Mutating an antibody Fv against a Pseudomonas CZB domain protein

A helical lysine stood out at this site on a CZB domain-containing protein from Pseudomonas: in the starting complex it lay against the antibody's heavy chain (HC) while hydrogen bonding to the light chain (LC). All structures and effects described here came from computation, with no experimental measurement.

Target: MSTVAEGSASVSALRSFCELAKLDHLIYKFRVYKVLFGVSQERGSDFTDHTHCRLGKWYREGDGALHYAHLAGYKDIDAPHAAVHRCAFDAIDAHASGDTAAMLKAVAEMESASLAVQEGLERVVASGEQSPSLLQRRRESEAQSR

Starting Fv: VH: QVQLQESGPGLVKPSETLSLTCTVSGFGKPLEEWHWVRQAPGKGLEWLGVINNFGETDYNTPFTSRLTISVDTSKNQFSLKLSSVTAADTAVYYCARDRLFVIEHWGQGTLVTVSS VL: EIVLTQSPDFQSVTPKEKVTITCRASQSVGYNLHWYQQKPDQSPKLLIKHAAELVSGIPSRFSGSGSGTDFTLTINSLEAEDAATYYCQQNKEYPYTFGQGTKLEIK

Folding the sequences together gives this model.
């Protein structure tokens, strides 16, 4: 009855989450830059690793893993996502030790990885938008295997 | 920690079907896939194929006509059948668990010898 | 099919020295490259996932780097227990493939 409507609602939820994840990581990067420019007193310990942020939880155990993991692009998100958080820690550590060259290298790597995350998220959304009915079947099967 | 154990005959005659079962401690985590990998004596690792919890498979190219991987989640098992075996199929066969797109947990391996 | 070529095939190394093993992919795998250690008569053991992520419980003397086509596994200050064969493995696309292996021996 509502198979197409449920698939369309699932794609809309996926798009909304992906935009939220991009915003979360933009804010995350702004927090890093505020430390590097001396405007913030935050330390590396105030920053989460990639498994504990909202995207990380969604990806590993949440709706991403349950409903969207079969979509093209999904597999390509985790490694660059980890790199964003790792390079952020490295930049903050290098800044604290006065190693400007290491800090700038870490920032460049963070931004390159951030782009790869955004590209992966957009591929997942595009895949879901092209085939909404696939989301519904996968979700039901995964819920049953629990 | 997930545990995997291969079982099956250690000796198979040429032209027959090699049949192995992997018993796992549990199914049901998101993003789980189940792999078979083999290693001929003194050689490297060769990926054979994969099955997910929904029964969807992918096989390495040389094996597409001979290999069947199946899963029975009610028994916590997945299986390998390789038909028309020759001496070239003699190897240690490993089952392995992939979670979050990396193979991390391996069985101890079982040697299968193809000989008359 | 993505071919992974490791270098060197074999290396005899003095304890405490730095060891570098490379893996080159025939086409980009992004970060989808993993490193395994295999000791004689044992199953492979995952060391590094996604090019650079050290697996919990693996000694910090192991590290990985690279992306795309060129990857490196580094062992800083080799220990006797590190004598093993090392494999890289890609999962960017099916069929998944392994490098041919690098055997390390201790002098």
């Amino acid at each position: 009855m509502s198979t197409v409507a449920e698939g369309s609602a699932s794609v809309s939820a996926l798009r909304s989450f992906c935009e939220l994840a991009k915003l979360d990581h933009l804010i995350y990067k702004f927090r890093v830059y505020k430390v590097l420019f001396g405007v913030s007193q935050e330390r590396g310990s105030d920053f989460t690793d990639h498994t504990h942020c909202r995207l990380g939880k969604w990806y590993r155990e949440g709706d991403g893993a349950l409903h969207y993991a079969h979509l093209a692009g999904y597999k390509d998100i985790d490694a660059p996502h980890a790199a964003v958080h790792r390079c952020a820690f490295d930049a903050i550590d290098a800044h604290a030790s006065g190693d400007t060259a290491a800090m700038l290298k870490a920032v460049a790597e963070m931004e390159s990885a951030s782009l790869a995350v955004q590209e992966g998220l957009e591929r997942v959304v595009a895949s879901g938008e092209q085939s909404p009915s696939l989301l519904q079947r996968r979700r039901e099967s995964e819920a049953q295997s629990r | 920690q997930v545990q995997l154990q291969e079982s099956g005959p250690g000796l198979v005659k040429p032209s027959e079907t090699l049949s192995l079962t992997c018993t796992v401690s549990g199914f049901g985590k998101p993003l789980e896939e189940w792999h078979w990998v083999r290693q001929a004596p003194g050689k490297g690792l060769e990926w054979l194929g994969v099955i997910n919890n929904f029964g969807e498979t992918d096989y390495n190219t040389p094996f597409t006509s001979r290999l069947t991987i199946s899963v029975d989640t009610s028994k916590n098992q997945f299986s390998l059948k390789l038909s028309s075996v020759t001496a070239a199929d003699t190897a240690v066969y490993y089952c392995a668990r992939d979670r979050l797109f990396v193979i991390e947990h391996w069985g101890q391996g079982t040697l299968v010898t193809v000989s008359s | 099919e993505i071919v992974l070529t490791q270098s060197p095939d074999f290396q005899s190394v003095t304890p405490k020295e730095k060891v570098t093993i490379t893996c080159r992919a025939s086409q980009s795998v992004g970060y989808n490259l993993h490193w395994y250690q295999q000791k004689p008569d044992q199953s492979p053991k995952l060391l590094i996932k996604h090019a650079a992520e050290l697996v919990s419980g693996i000694p910090s003397r192991f590290s990985g780097s690279g992306s795309g086509t060129d990857f490196t596994l580094t062992i800083n200050s080799l220990e006797a227990e590190d004598a093993a064969t090392y494999y890289c493995q890609q999962n960017k696309e099916y069929p998944y493939t392994f490098g041919q292996g690098t055997k390390l021996e201790i002098k």

Numbering runs sequentially along each chain, and residues without an HC or LC label are the target's. The lysine, K75, met HC F101, LC N91 and LC Y96. Beside it, CDR-H1 covered A65 and L66, and CDR-L1 rested on A79 and P80.

The first mutant, HC F54H/HC R99Y/LC H50V, left predicted binding about the same and was not kept. The histidine gave up the phenylalanine's contacts with R138 and S141, the tyrosine lost the arginine's salt bridge to E61 and hydrogen bond to the R60 backbone, and the valine stayed against A79. Either the lost contacts mattered little or the mutations offset one another.

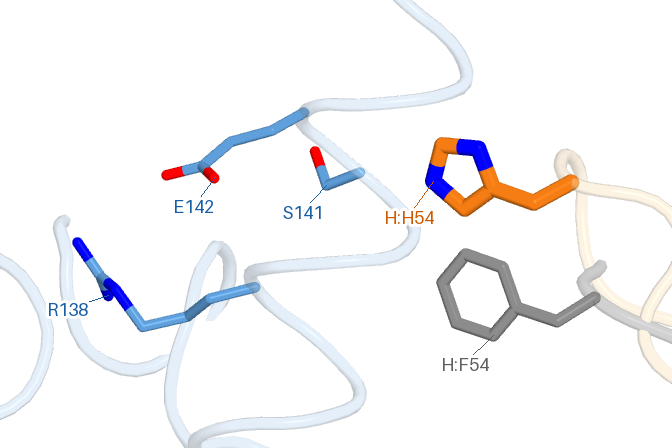
HC F54H, with the old side chain gray, the new one orange and target R138, S141 and E142 blue. In every panel, a dashed line is a polar contact in that particular model; a bond that most other predictions lack is treated as absent in the text.

LC H50R also made no real difference to predicted binding. The CDR-L2 arginine kept the contact with A79 and added a salt bridge to D78, which perhaps only repaid the cost of desolvating the charges. The starting Fv remained the current lead.

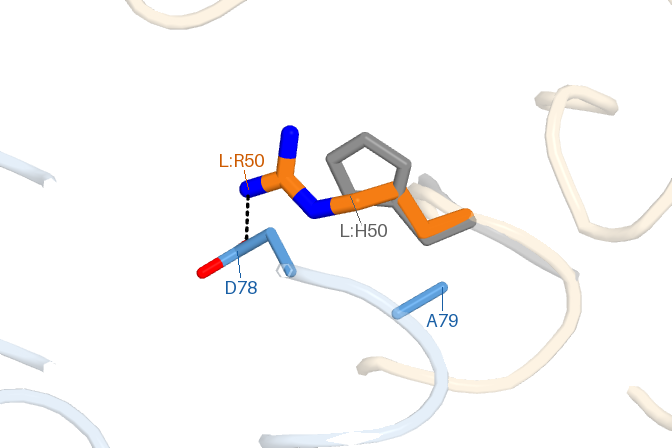
LC H50R beside target D78 and A79.

Predicted binding was weaker with HC L100Q in CDR-H3. Glutamine lay against R60 as leucine had, and even hydrogen bonded to it, but HC L31 lost touch with A69. A nonpolar side chain may better suit the aliphatic stem of R60.

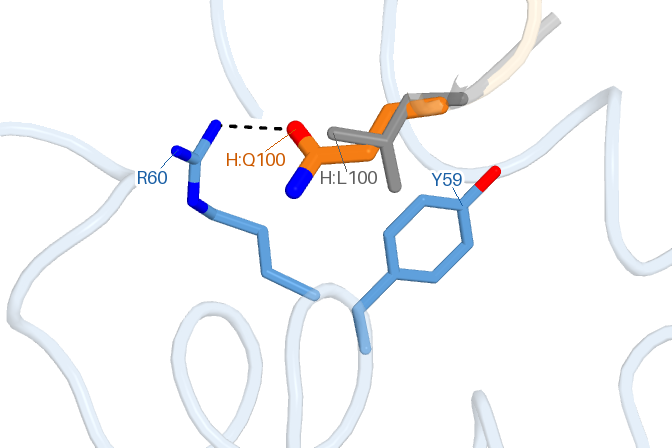
HC L100Q with target Y59 and R60.

HC P30L strengthened predicted binding and became the current lead. Leucine touched the same A65 and L66 as proline, while HC L31 left A69 and HC R99 lost its hydrogen bond to the R60 backbone. The contacts alone did not explain the gain, though leucine may have fitted this nonpolar patch more closely.

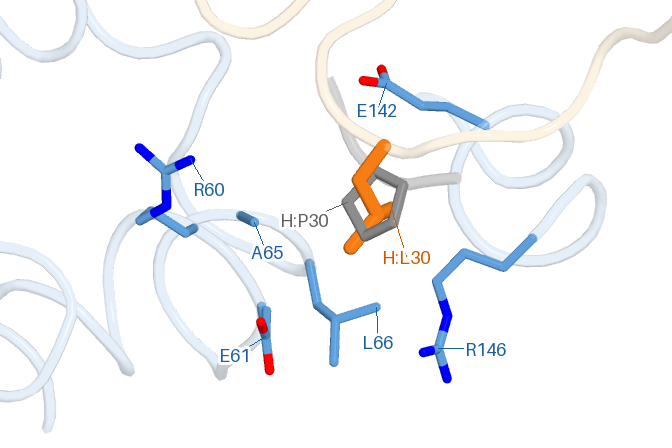
HC P30L among target E61, A65 and L66.

At the same position, HC L30D weakened predicted binding. Aspartate abandoned A65 and L66 for a salt bridge with R146, apparently a poor exchange for hydrophobic contact.

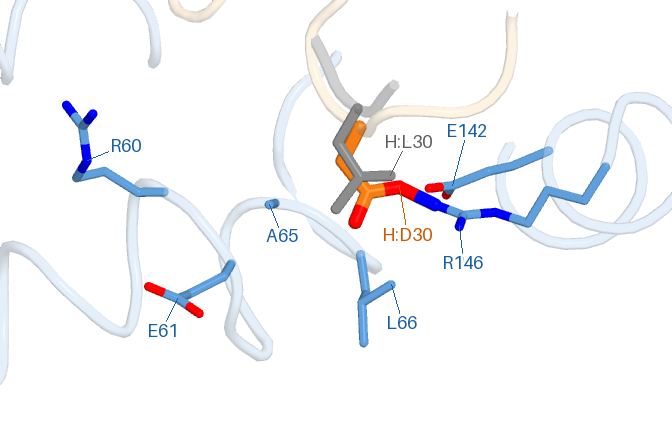
HC L30D with target A65, L66 and R146.

HC F54R/HC F101W/LC N91E gave stronger predicted binding, and all three mutations were carried forward. Tryptophan kept the phenylalanine's contacts with Y59, Y74 and K75 and added a hydrogen bond to Y59, which neighbouring HC L100 now touched too. The arginine let go of S141 and E142, where HC F54 had settled, and the glutamate preserved the backbone hydrogen bond to K75. The larger, hydrogen-bonding indole was a plausible cause, but no mutant isolated it.

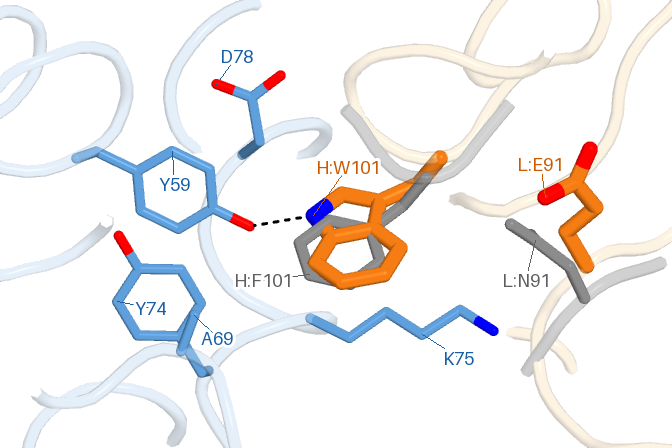
HC F101W and LC N91E around target Y59, Y74 and K75.

With HC L30E/HC L31I/HC R99N, predicted binding was far weaker. The leucines had covered Y59, E61, A65, L66 and Y74, but the mutant could not be placed reliably, so its contacts were unknown. A carboxylate near E61 and the nonpolar patch may have hurt, as may either of the other mutations.

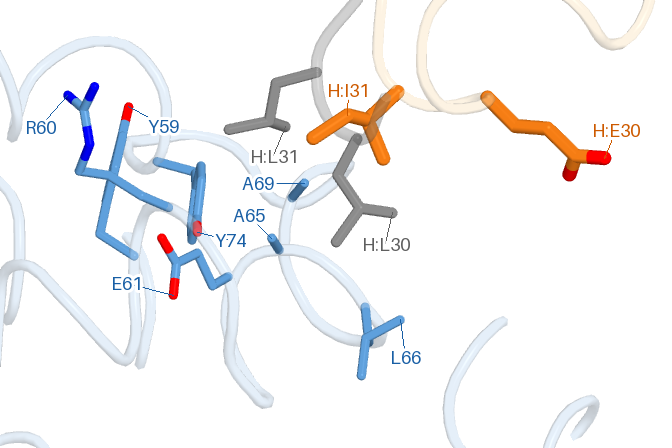
HC L30E and HC L31I laid onto the earlier pose, near target E61, A65, L66 and Y74.

HC L100F left predicted binding essentially unchanged and was set aside. The ring stayed on R60 but lost Y59; elsewhere LC A52 met R86, and HC R99 moved away from the like charge of R60. Taken with the glutamine result, this suggested that hydrophobicity mattered more here than shape.

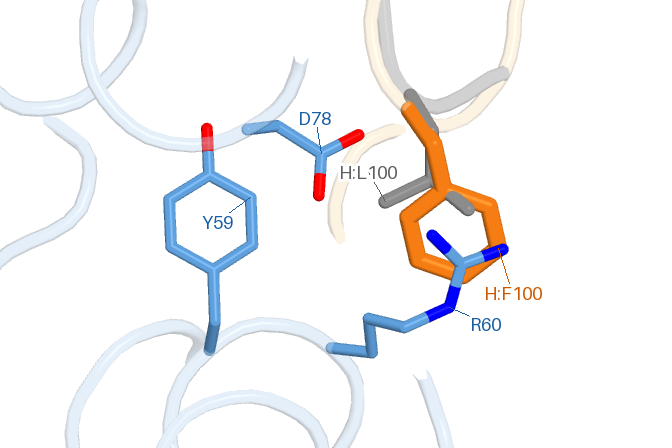
HC L100F with target Y59, R60 and D78.

HC L30P/HC D98G/HC W101F made predicted binding weaker. Proline held L66 but not E61 or A65, and phenylalanine lost Y59 entirely. Neither residue at HC 98 steadily touched the target, although glycine could have loosened the loop. Salt bridges from HC R99 to E61 and from LC E91 to K75 appeared but evidently did not compensate.

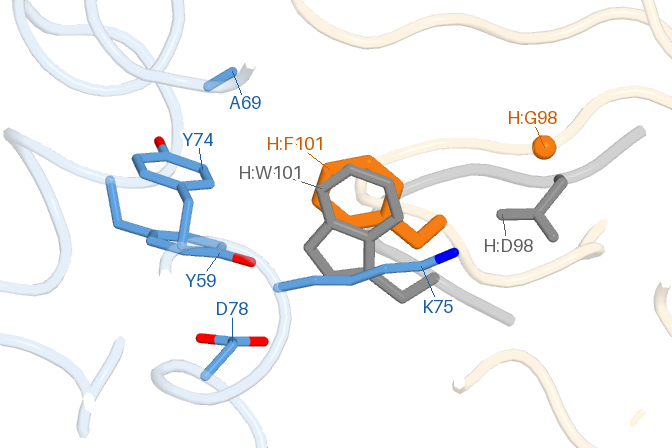
HC W101F and HC D98G with target Y59, Y74 and K75.

In CDR-L2, LC A52E led to weaker predicted binding. Alanine had only grazed R86, and glutamate formed a salt bridge with it, yet HC L31 came off Y74 and LC Y31 off A113. Accommodating the ion pair may have disturbed packing across the interface.

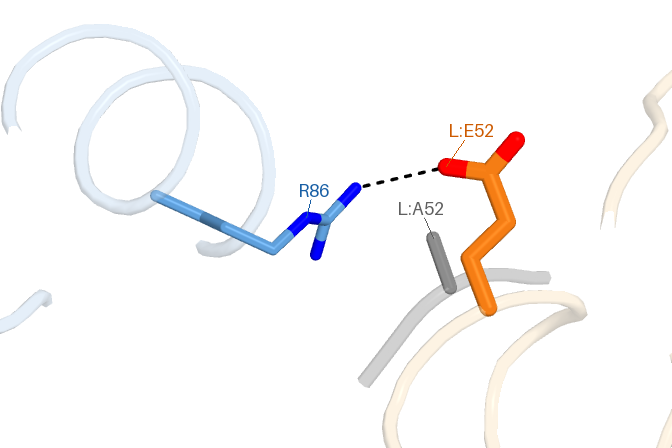
LC A52E next to target R86.

Predicted binding weakened with HC R99D. Arginine had sat close to the like-charged R60, so an acid might have seemed a better partner, but aspartate found no stable contact and HC L31 lost Y74.

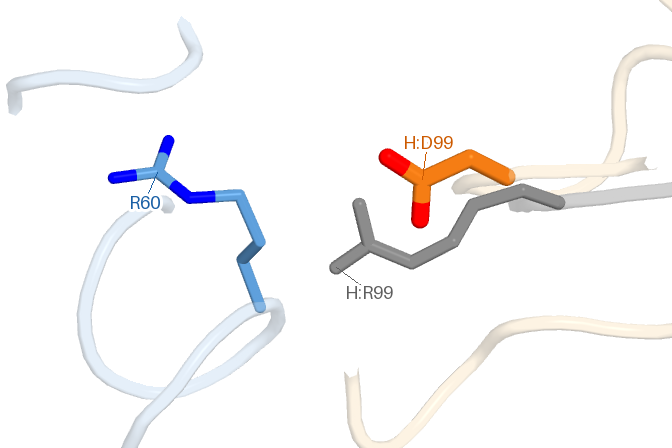
HC R99D next to target R60.

LC A52D produced far weaker predicted binding. No reliable pose emerged to show what replaced alanine's glancing contact with R86. Both acids had now fared worse, suggesting that this position preferred a small, neutral residue despite the nearby positive charge.

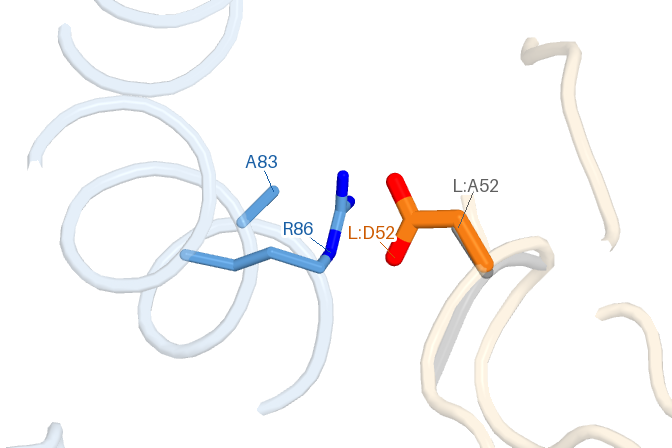
LC A52D laid onto the earlier pose, near target A83 and R86.

For HC R99S, predicted binding came out weaker. Serine removed the like-charge approach to R60 but made no lasting contact, and although LC A52 settled against R86, HC L30 lost E61 and HC L31 lost Y74. Since tyrosine had been tolerated here in a combined mutant, bulk may have mattered more than charge, perhaps by supporting CDR-H1.

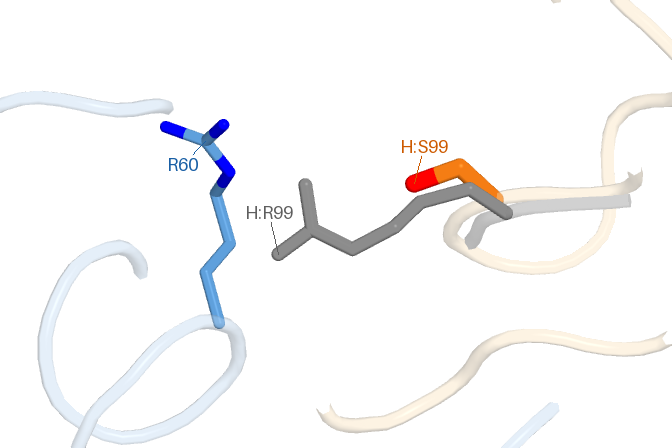
HC R99S beside target R60.

The mutant HC L30Y/HC W101D/LC H50Y showed far weaker predicted binding. The Fv adopted a different pose: HC 30 moved from the A65 patch to P80, A83 and A113, and LC 50 from A79 to R123. The aspartate sat near the like-charged D76, with none of the tryptophan's contacts. Losing that ring may have unseated the Fv, though the mutations could not be separated.

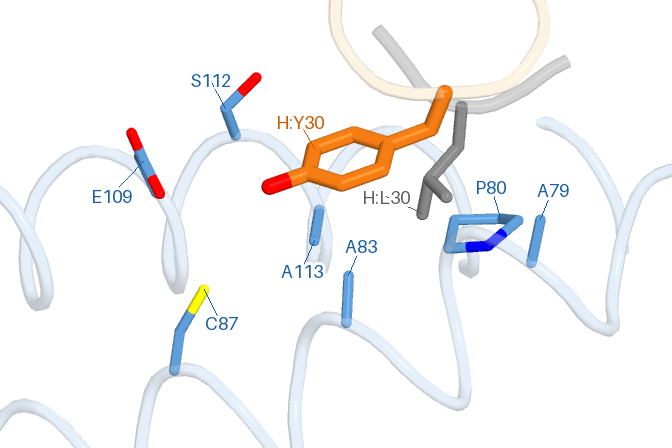
HC L30Y with the old binder laid onto the new pose, near target P80, A83 and A113.

LC Y31W made predicted binding stronger and became the current lead. Tyrosine had covered A79, P80, A83 and A113; tryptophan kept these, reached E109 and S112, and hydrogen bonded to E109. LC H50 also gained A82, and LC A52 closed on R86. The target's small side chains here probably left a shallow surface suited to a broad ring.

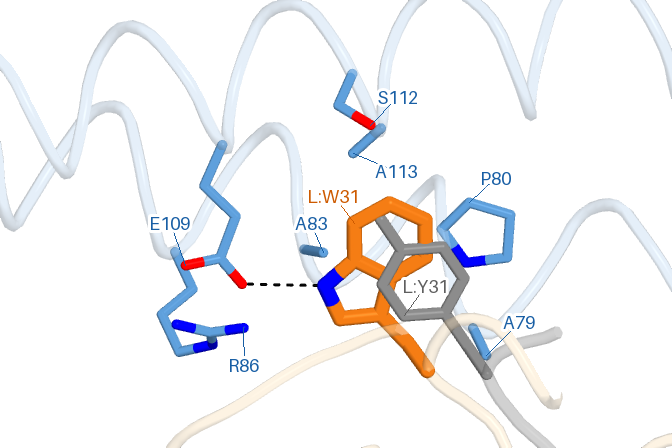
LC Y31W against target A79, P80, A83, E109, S112 and A113.

Predicted binding became far weaker with HC W101A. Tryptophan had lain against Y59 and K75 and hydrogen bonded to Y59, whereas the alanine mutant had no dependable pose. As a single mutation, it pointed to this ring as an anchor.

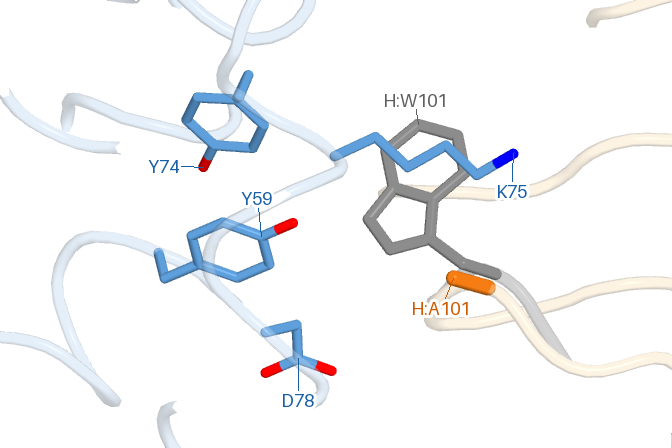
HC W101A laid onto the earlier pose, near target Y59, Y74 and K75.

The best design was HC P30L/HC F54R/HC F101W/LC Y31W/LC N91E, with a confidently modelled interface and far stronger predicted binding than the start.

Final Fv: VH: QVQLQESGPGLVKPSETLSLTCTVSGFGKLLEEWHWVRQAPGKGLEWLGVINNRGETDYNTPFTSRLTISVDTSKNQFSLKLSSVTAADTAVYYCARDRLWVIEHWGQGTLVTVSS VL: EIVLTQSPDFQSVTPKEKVTITCRASQSVGWNLHWYQQKPDQSPKLLIKHAAELVSGIPSRFSGSGSGTDFTLTINSLEAEDAATYYCQQEKEYPYTFGQGTKLEIK

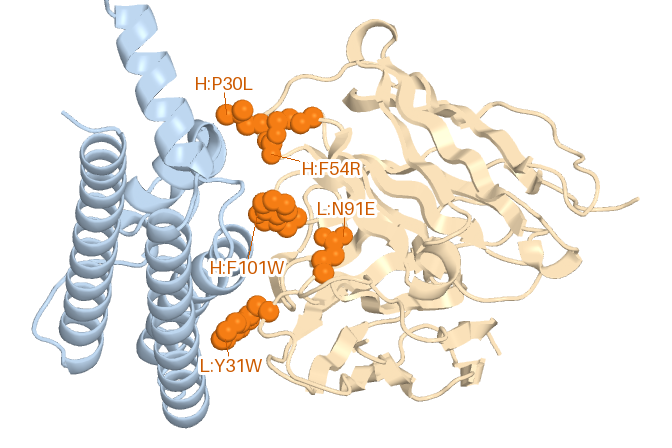
The final complex, with the target pale blue, the Fv pale orange and side chains that differ from the start as orange spheres.

Overall, the predictions favored large aromatics on both chains: tryptophan at HC 101 against Y59 and K75, and at LC 31 over the surface formed by A79, P80, A83 and A113. They favored leucine at HC 30 on A65 and L66, a hydrophobic residue at HC 100 against R60, and probably a large side chain at HC 99. The best design also retained HC L31 against Y74, hydrogen bonds to K75 from the LC 91 backbone and LC Y96, and a salt bridge from LC K92 to D76, none of them tested alone. HC 54 and LC 50 appeared more tolerant.

The predictions disfavored small residues at HC 101 or HC 99 and acids at HC 30 or LC 52. No single mutation that added a salt bridge strengthened predicted binding, so on this target they favored covering nonpolar surface over pairing the surrounding charges.